Reading a nanobody's grip on a helical, tryptophan-lined site

Some protein surfaces ask a binder to do two jobs at once. The site here, on a lytic transglycosylase domain-containing protein from Pseudomonadota, has greasy and aromatic side chains on its helices, while charged groups of both signs sit close by. A binder must cover the first without stranding its own charges or crowding the second. The starting point is a nanobody, which reaches out with three loops, CDR1, CDR2 and CDR3.

Every structure and every binding outcome below was calculated, not measured in a lab.

Target sequence: MLKSSMAFKRLARVPLILLLALGGLAKAHADCWASAGERHRIDPLLLLAIAKVESSMNPKAINWNKNGTCDLGLMQINSANFPVLAAQGFDREKLIDACASIEAGAIMLSGFIKKHGYTWTAVGAYNAGSSPSRAAARKAYATKVWNVYREVHMNPEKHRQLLEKWRSMR
Starting nanobody: QVQLQESGGGLVQAGGSLRLSCAVSGITIDFYAMYWYRQAPGKQRELVAIIFIFGNTLYADSAKGRFTISRDNTKNTVYLQMDNLKPEDTAVYYCNAFYGYRNYWGQGTQVTVSS

Residues are numbered sequentially along each chain. On the target, L45, L46, W120, V123, W146, Y149 and M154 supply most of the greasy surface. R41, R150 and K27 bring positive charge, E38, D31 and D43 negative, and H153 a polar ring. Mutations were tried one set at a time on the best design so far, the baseline.

The first variant combined I27T, F54W, F98Y and N103R. In the baseline, F54 in CDR2 lay against the target's L46, Y118, T119, W120 and V123, and F98 in CDR3 against L45 and H159; I27 and N103 had no steady contact. The variant's engagement with the target was predicted to fade. W54 gained Y149 and a hydrogen bond to the backbone of Y118 but lost T119 and V123, while Y98 added a hydrogen bond to H159. The pose shifted and the binder's I53 lost L46 and Y149, perhaps because tryptophan is bulkier, though the four mutations cannot be separated.

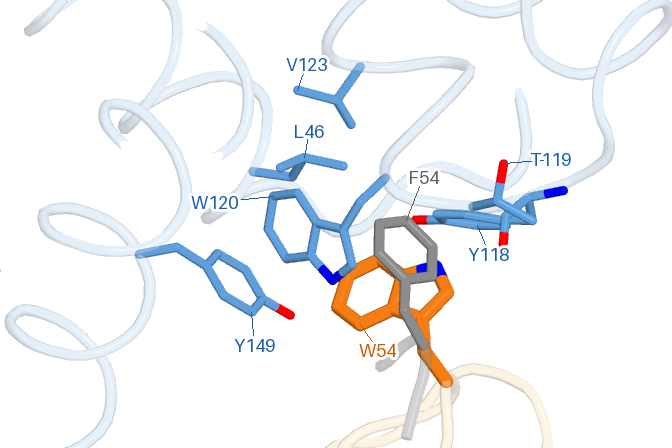
F54W, with the old side chain in gray, the new one in orange and target residues L46, Y118, T119, W120, V123 and Y149 in blue. Only one of the repeated predictions is pictured each time, with dashes for its possible hydrogen bonds; only those that persist from model to model count as bonds in the text.

Next came F52I, in CDR2. F52 sat among the target's W146, Y149, R150 and H153. Annotation for the binder: F52I was predicted to make it bind the target worse. I52 kept W146, Y149 and H153 but lost R150. Isoleucine is smaller and has no aromatic ring to offer these neighbors, which probably mattered.

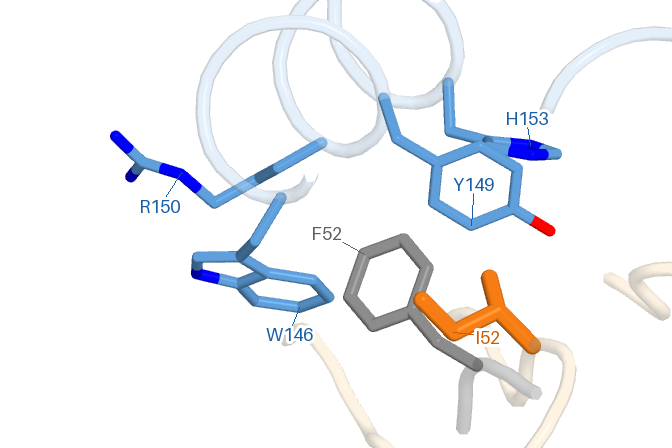
F52I beside target residues W146, Y149, R150 and H153.

F31E changed CDR1, where F31 rested on the target's R41 and Y118. Benchmarked against the baseline, the F31E variant ranked far lower for predicted binding. The model could not place E31 with any confidence, so there are no contacts to interpret. R41 might have welcomed a negative charge, but the acids E38 and D43 are also near, and repulsion from them is one possible reason.

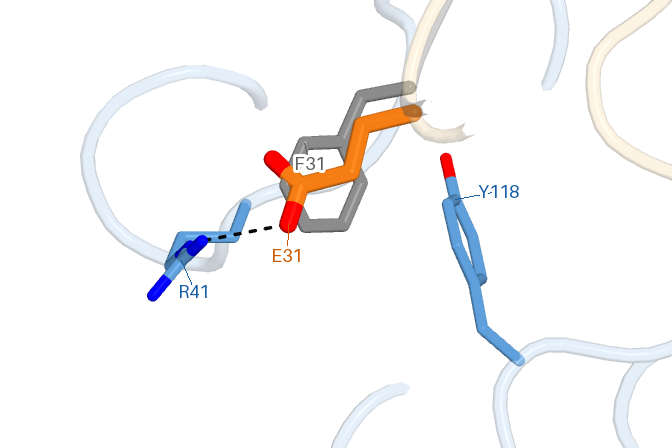
F31E beside target residues R41 and Y118.

I53A trimmed a CDR2 side chain that touched the target's L46, Y118 and Y149. It seems, by prediction, that the I53A variant binds the target far more strongly than the baseline, so I53A was carried forward. A53 itself touched only Y118, but the pose shifted and the neighboring F54 picked up Y149. The smaller side chain may have let the loop settle closer.

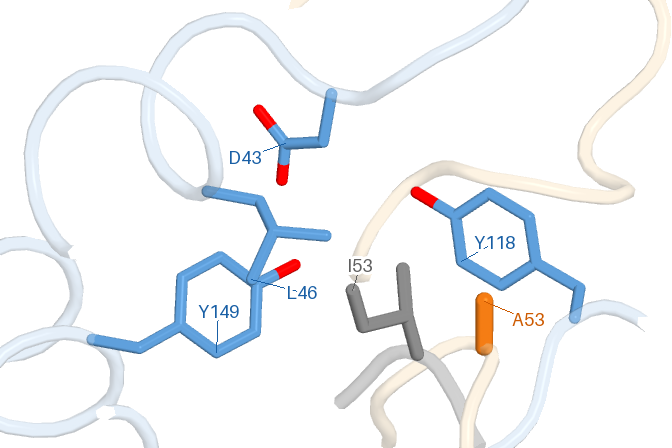
I53A beside target residues D43, L46, Y118 and Y149.

Y99G removed a CDR3 side chain that lay along the target's E38 and hydrogen-bonded to it. As a variant of the baseline, Y99G was predicted to be an equally effective binder, and it was not kept. G99 only grazed D43 and P44, and F98 lost H159. Against that, the binder's D30 and R102 formed salt bridges with R41 and E38, and T28 hydrogen-bonded to R41. These new polar contacts may have made up for the missing tyrosine.

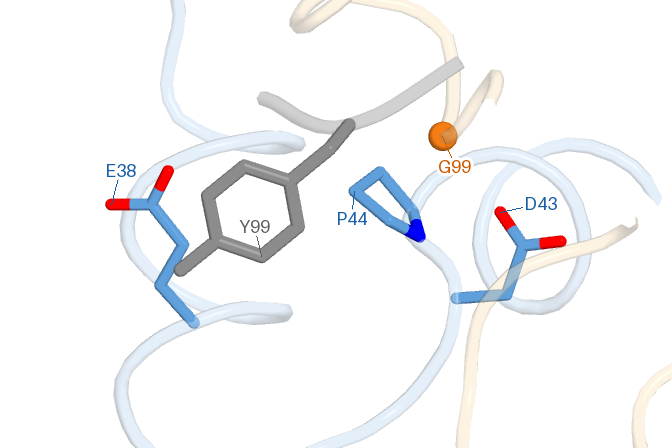
Y99G beside target residues E38, D43 and P44.

A53M put a longer side chain where A53 touched Y118. A53M — predicted call: worse. M53 reached I42 and D43 as well as Y118, yet F54 lost Y149 as the pose moved. More contact at position 53 did not help, which suggests that bulk here disturbs the rest of the loop.

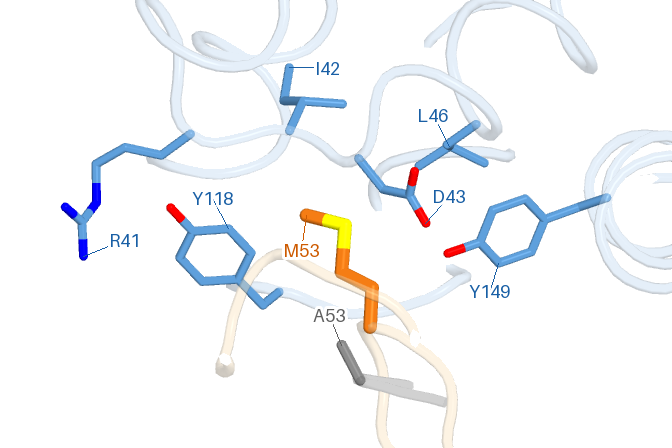
A53M beside target residues R41, I42, D43, L46, Y118 and Y149.

N56E altered a CDR2 residue that hydrogen-bonded to the target's W120 and lay against W146. The N56E variant's engagement with the target likely fades, according to the prediction. E56 kept the hydrogen bond and W146, and even added packing against W120, so the contacts don't explain the loss. A negative charge set between two tryptophans is a plausible cost.

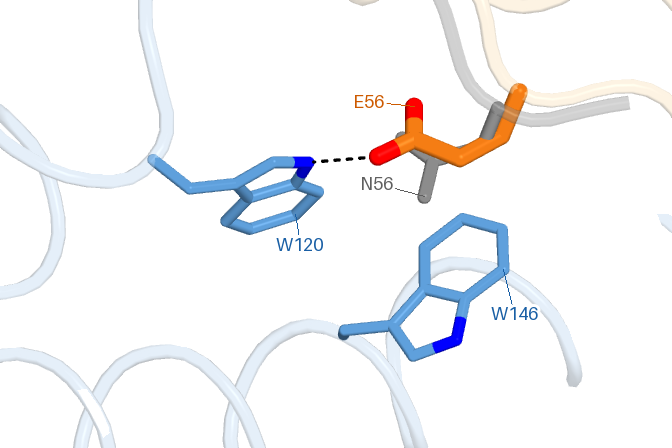
N56E beside target residues W120 and W146.

F31Y + Y32R + Y35A + A53Q reworked two loops together. F31 touched R41 and Y118, with a backbone hydrogen bond to Y118; Y32 lay on D43; Y35 hydrogen-bonded to H153; A53 touched Y118. Annotation for the binder: the set was predicted to make it bind the target far worse. Y31 and R32 both engaged E38, by hydrogen bond and salt bridge, and Q53 hydrogen-bonded to the backbone of D43. But A35 touched nothing, and F54 lost Y149. The new polar contacts evidently didn't offset the losses, though no single mutation can be blamed.

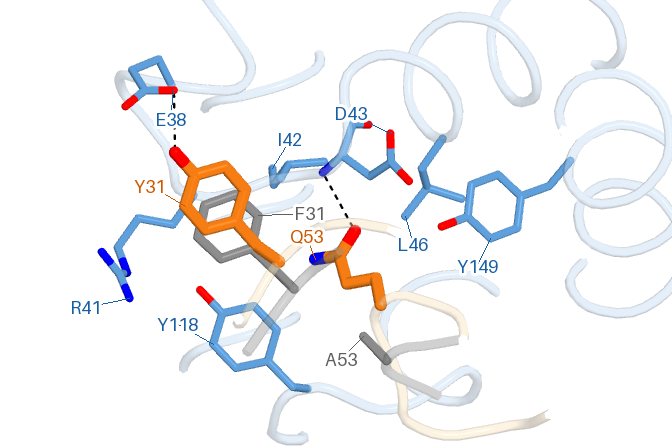
F31Y and A53Q beside target residues E38, R41, I42, D43, L46, Y118 and Y149.

F98L replaced the CDR3 phenylalanine resting on L45 and H159. Benchmarked against the baseline, the F98L variant ranked lower for predicted binding. L98 kept L45 and exchanged H159 for H153, while R102 formed a salt bridge with E38. Losing the aromatic ring may have cost something, but the contacts alone don't make a clear case.

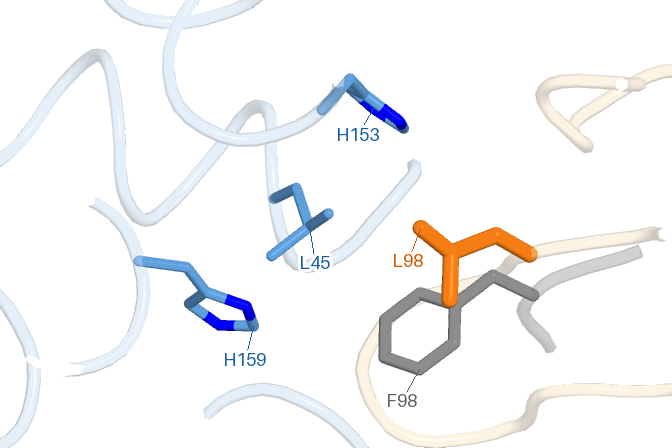
F98L beside target residues L45, H153 and H159.

F31T returned to CDR1, where F31 still touched R41 and Y118 and made its backbone hydrogen bond to Y118. It seems, by prediction, that the F31T variant binds the target more strongly than the baseline, and F31T was carried forward. T31 kept the backbone bond and Y118 but let go of R41, while Y101 gained a hydrogen bond to H159. A compact side chain may simply fit this spot better than a large ring.

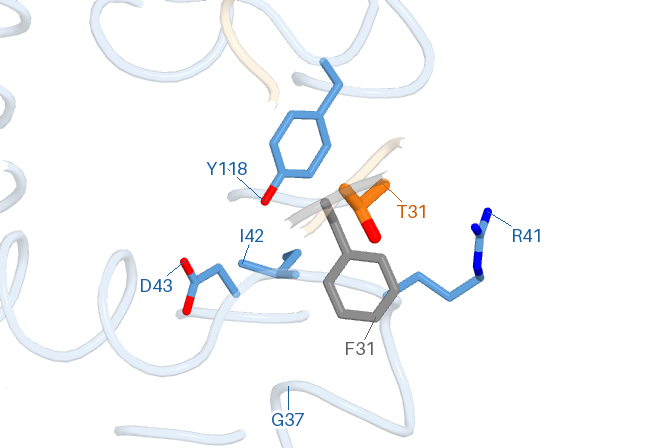
F31T beside target residues G37, R41, I42, D43 and Y118.

F98L was then tested again, on the baseline that now held T31. F98 still lay on L45 and H159. As a variant of this baseline, F98L was predicted to be an equally effective binder, and it was not kept. L98 touched only H153, and T31 lost its backbone bond to Y118. In the shifted pose, however, Y35 hydrogen-bonded to the backbone of H153, and Y99 to the backbones of G37 and I42, which may have balanced the account.

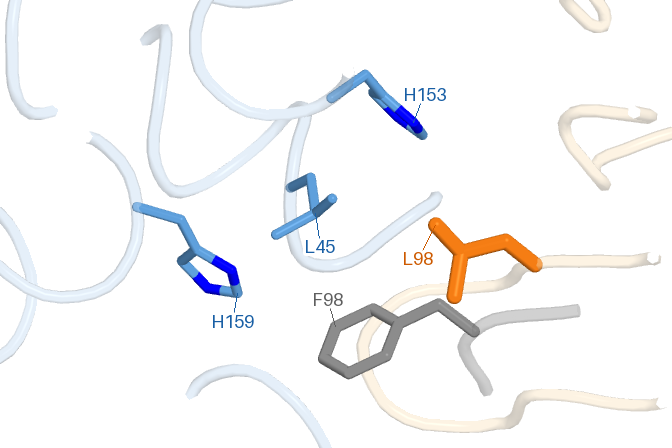
F98L, on the T31 baseline, beside target residues L45, H153 and H159.

D30S + F54L + L58E + F98L came next. D30 formed a salt bridge with R41; F54 covered L46, Y118, T119, W120, V123 and Y149; L58 sat on W146 and M154; F98 on L45 and H159. D30S + F54L + L58E + F98L — predicted call: better. All four were carried forward. L54 kept only Y118, T119 and W120, and S30 and L98 made little contact. E58 lay against R150 and M154, and A53 gained a backbone hydrogen bond to Y149. Opposite charges at E58 and R150 are a likely help, but the gain belongs to the set.

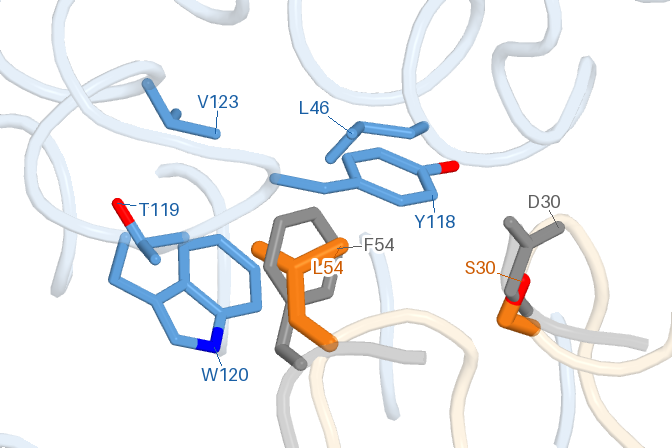
F54L and D30S, with the old binder laid onto the new pose, beside target residues L46, Y118, T119, W120 and V123.

T28D + T31F + L54F + N56D followed. T28 had no steady contact. T31 touched R41 and I42, with backbone hydrogen bonds to D43 and Y118; L54 covered Y118, T119 and W120; N56 hydrogen-bonded to W120 and lay on both tryptophans. The variant's engagement with the target likely fades, by prediction. F54 regained L46 and V123, but F31 lost I42 and the bond to D43, and D56 kept its hydrogen bond while losing its packing on W120. The larger ring at 31 and the added acids may each have hurt; the set doesn't say which.

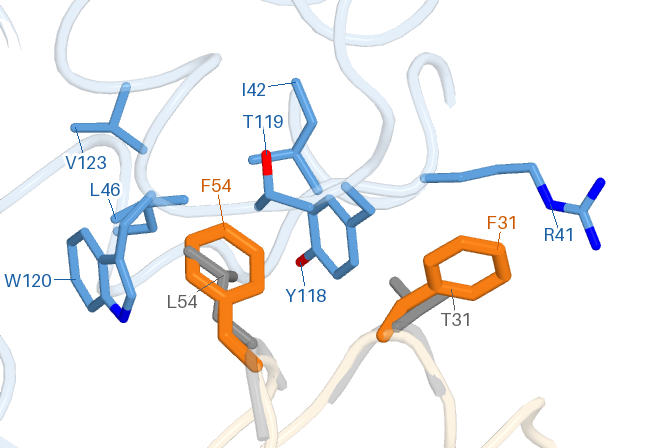
L54F and T31F beside target residues R41, I42, L46, Y118, T119, W120 and V123.

T31L + Y32Q + Y99W + N103T touched CDR1 and CDR3. T31 had the contacts just described, Y32 lay on P44, Y99 hydrogen-bonded to E38, and N103 touched nothing steadily. Annotation for the binder: this set was predicted to make it bind the target worse. W99 spread over A34, G37, E38, D43 and P44, but Q32 lost P44 and L31 lost I42. Swapping the aromatic Y32 for a polar chain is one possible cause among several.

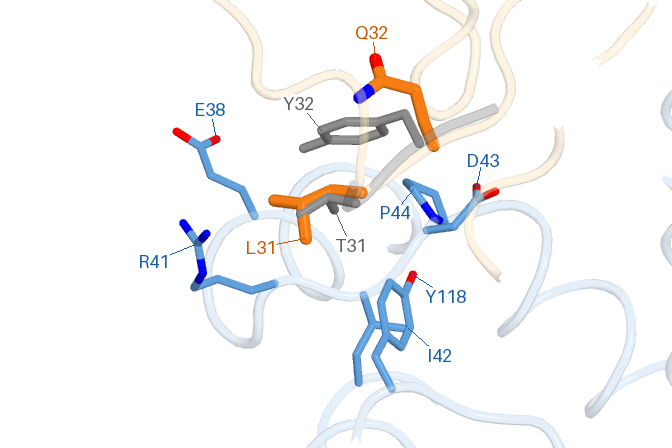
T31L and Y32Q beside target residues E38, R41, I42, D43, P44 and Y118.

T31I tested that CDR1 position alone. T31 touched R41 and I42 and made backbone bonds to D43 and Y118. Benchmarked against the baseline, the T31I variant ranked equally for predicted binding, and it was not kept. I31 held R41, I42 and the bond to Y118 but lost the one to D43. Its extra greasy surface may have compensated.

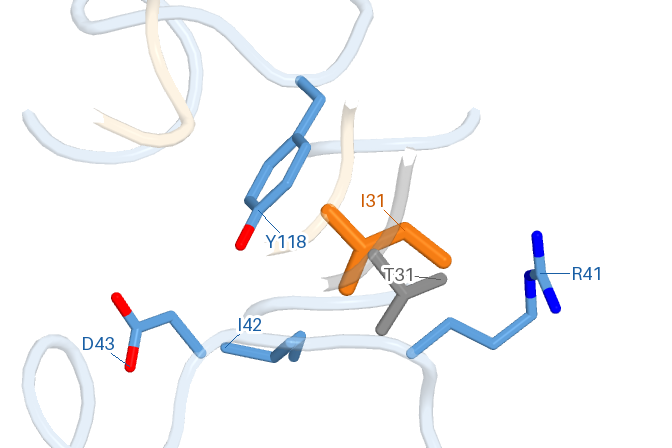
T31I beside target residues R41, I42, D43 and Y118.

R102H changed a CDR3 residue with no steady contact in the baseline. It seems, by prediction, that the R102H variant binds the target about as strongly as the baseline, which was retained. H102 touched nothing either, while Y101 exchanged K27 for H159. A side chain off the interface would be expected to matter little.

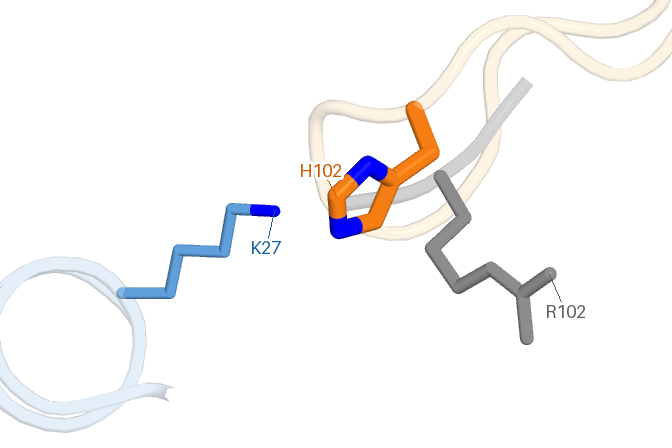
R102H beside target residue K27.

The best design is therefore the start plus D30S, F31T, I53A, F54L, L58E and F98L. It is predicted to bind far better than the start, with a confidently modelled interface.

Best design: QVQLQESGGGLVQAGGSLRLSCAVSGITISTYAMYWYRQAPGKQRELVAIIFALGNTEYADSAKGRFTISRDNTKNTVYLQMDNLKPEDTAVYYCNALYGYRNYWGQGTQVTVSS

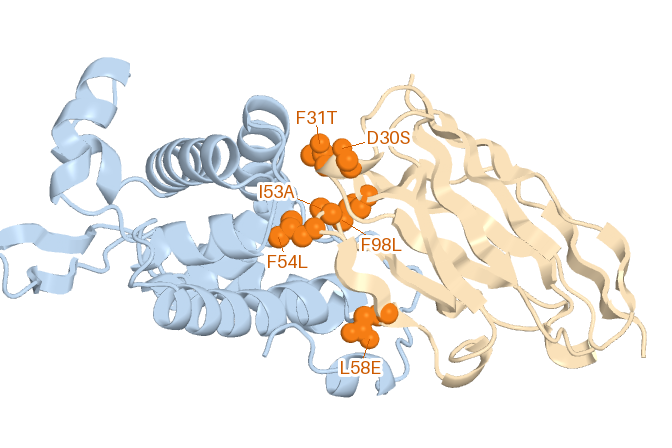
The whole final complex, with the target in pale blue, the binder in pale orange and the side chains that differ from the start as orange spheres.

What does this target want from a binder? The predictions favor a CDR2 that does most of the work. Position 52 should stay a phenylalanine, among W146, Y149, R150 and H153. Position 53 should stay small: alanine helped greatly, methionine hurt, and glutamine sat in a set that failed. Position 54 needs a greasy side chain over Y118 and W120; leucine appeared in a winning set, tryptophan and a return to phenylalanine in losing ones. Position 56 favors neutral asparagine beside the tryptophans, not an acid. Glutamate at 58 looks well placed near R150, though it was never tested alone.

In CDR1, position 31 favors a compact, uncharged side chain, threonine or isoleucine, and glutamate is the one to avoid. Keeping Y32 and Y35 seems prudent, since changes there appeared only in losing sets. CDR3 is more forgiving: 98 accepted leucine once threonine was at 31, and 99 and 102 each tolerated a single change. The broader lesson is that added contacts did not reliably bring better predicted binding; fit and well-placed charge appear to count for more.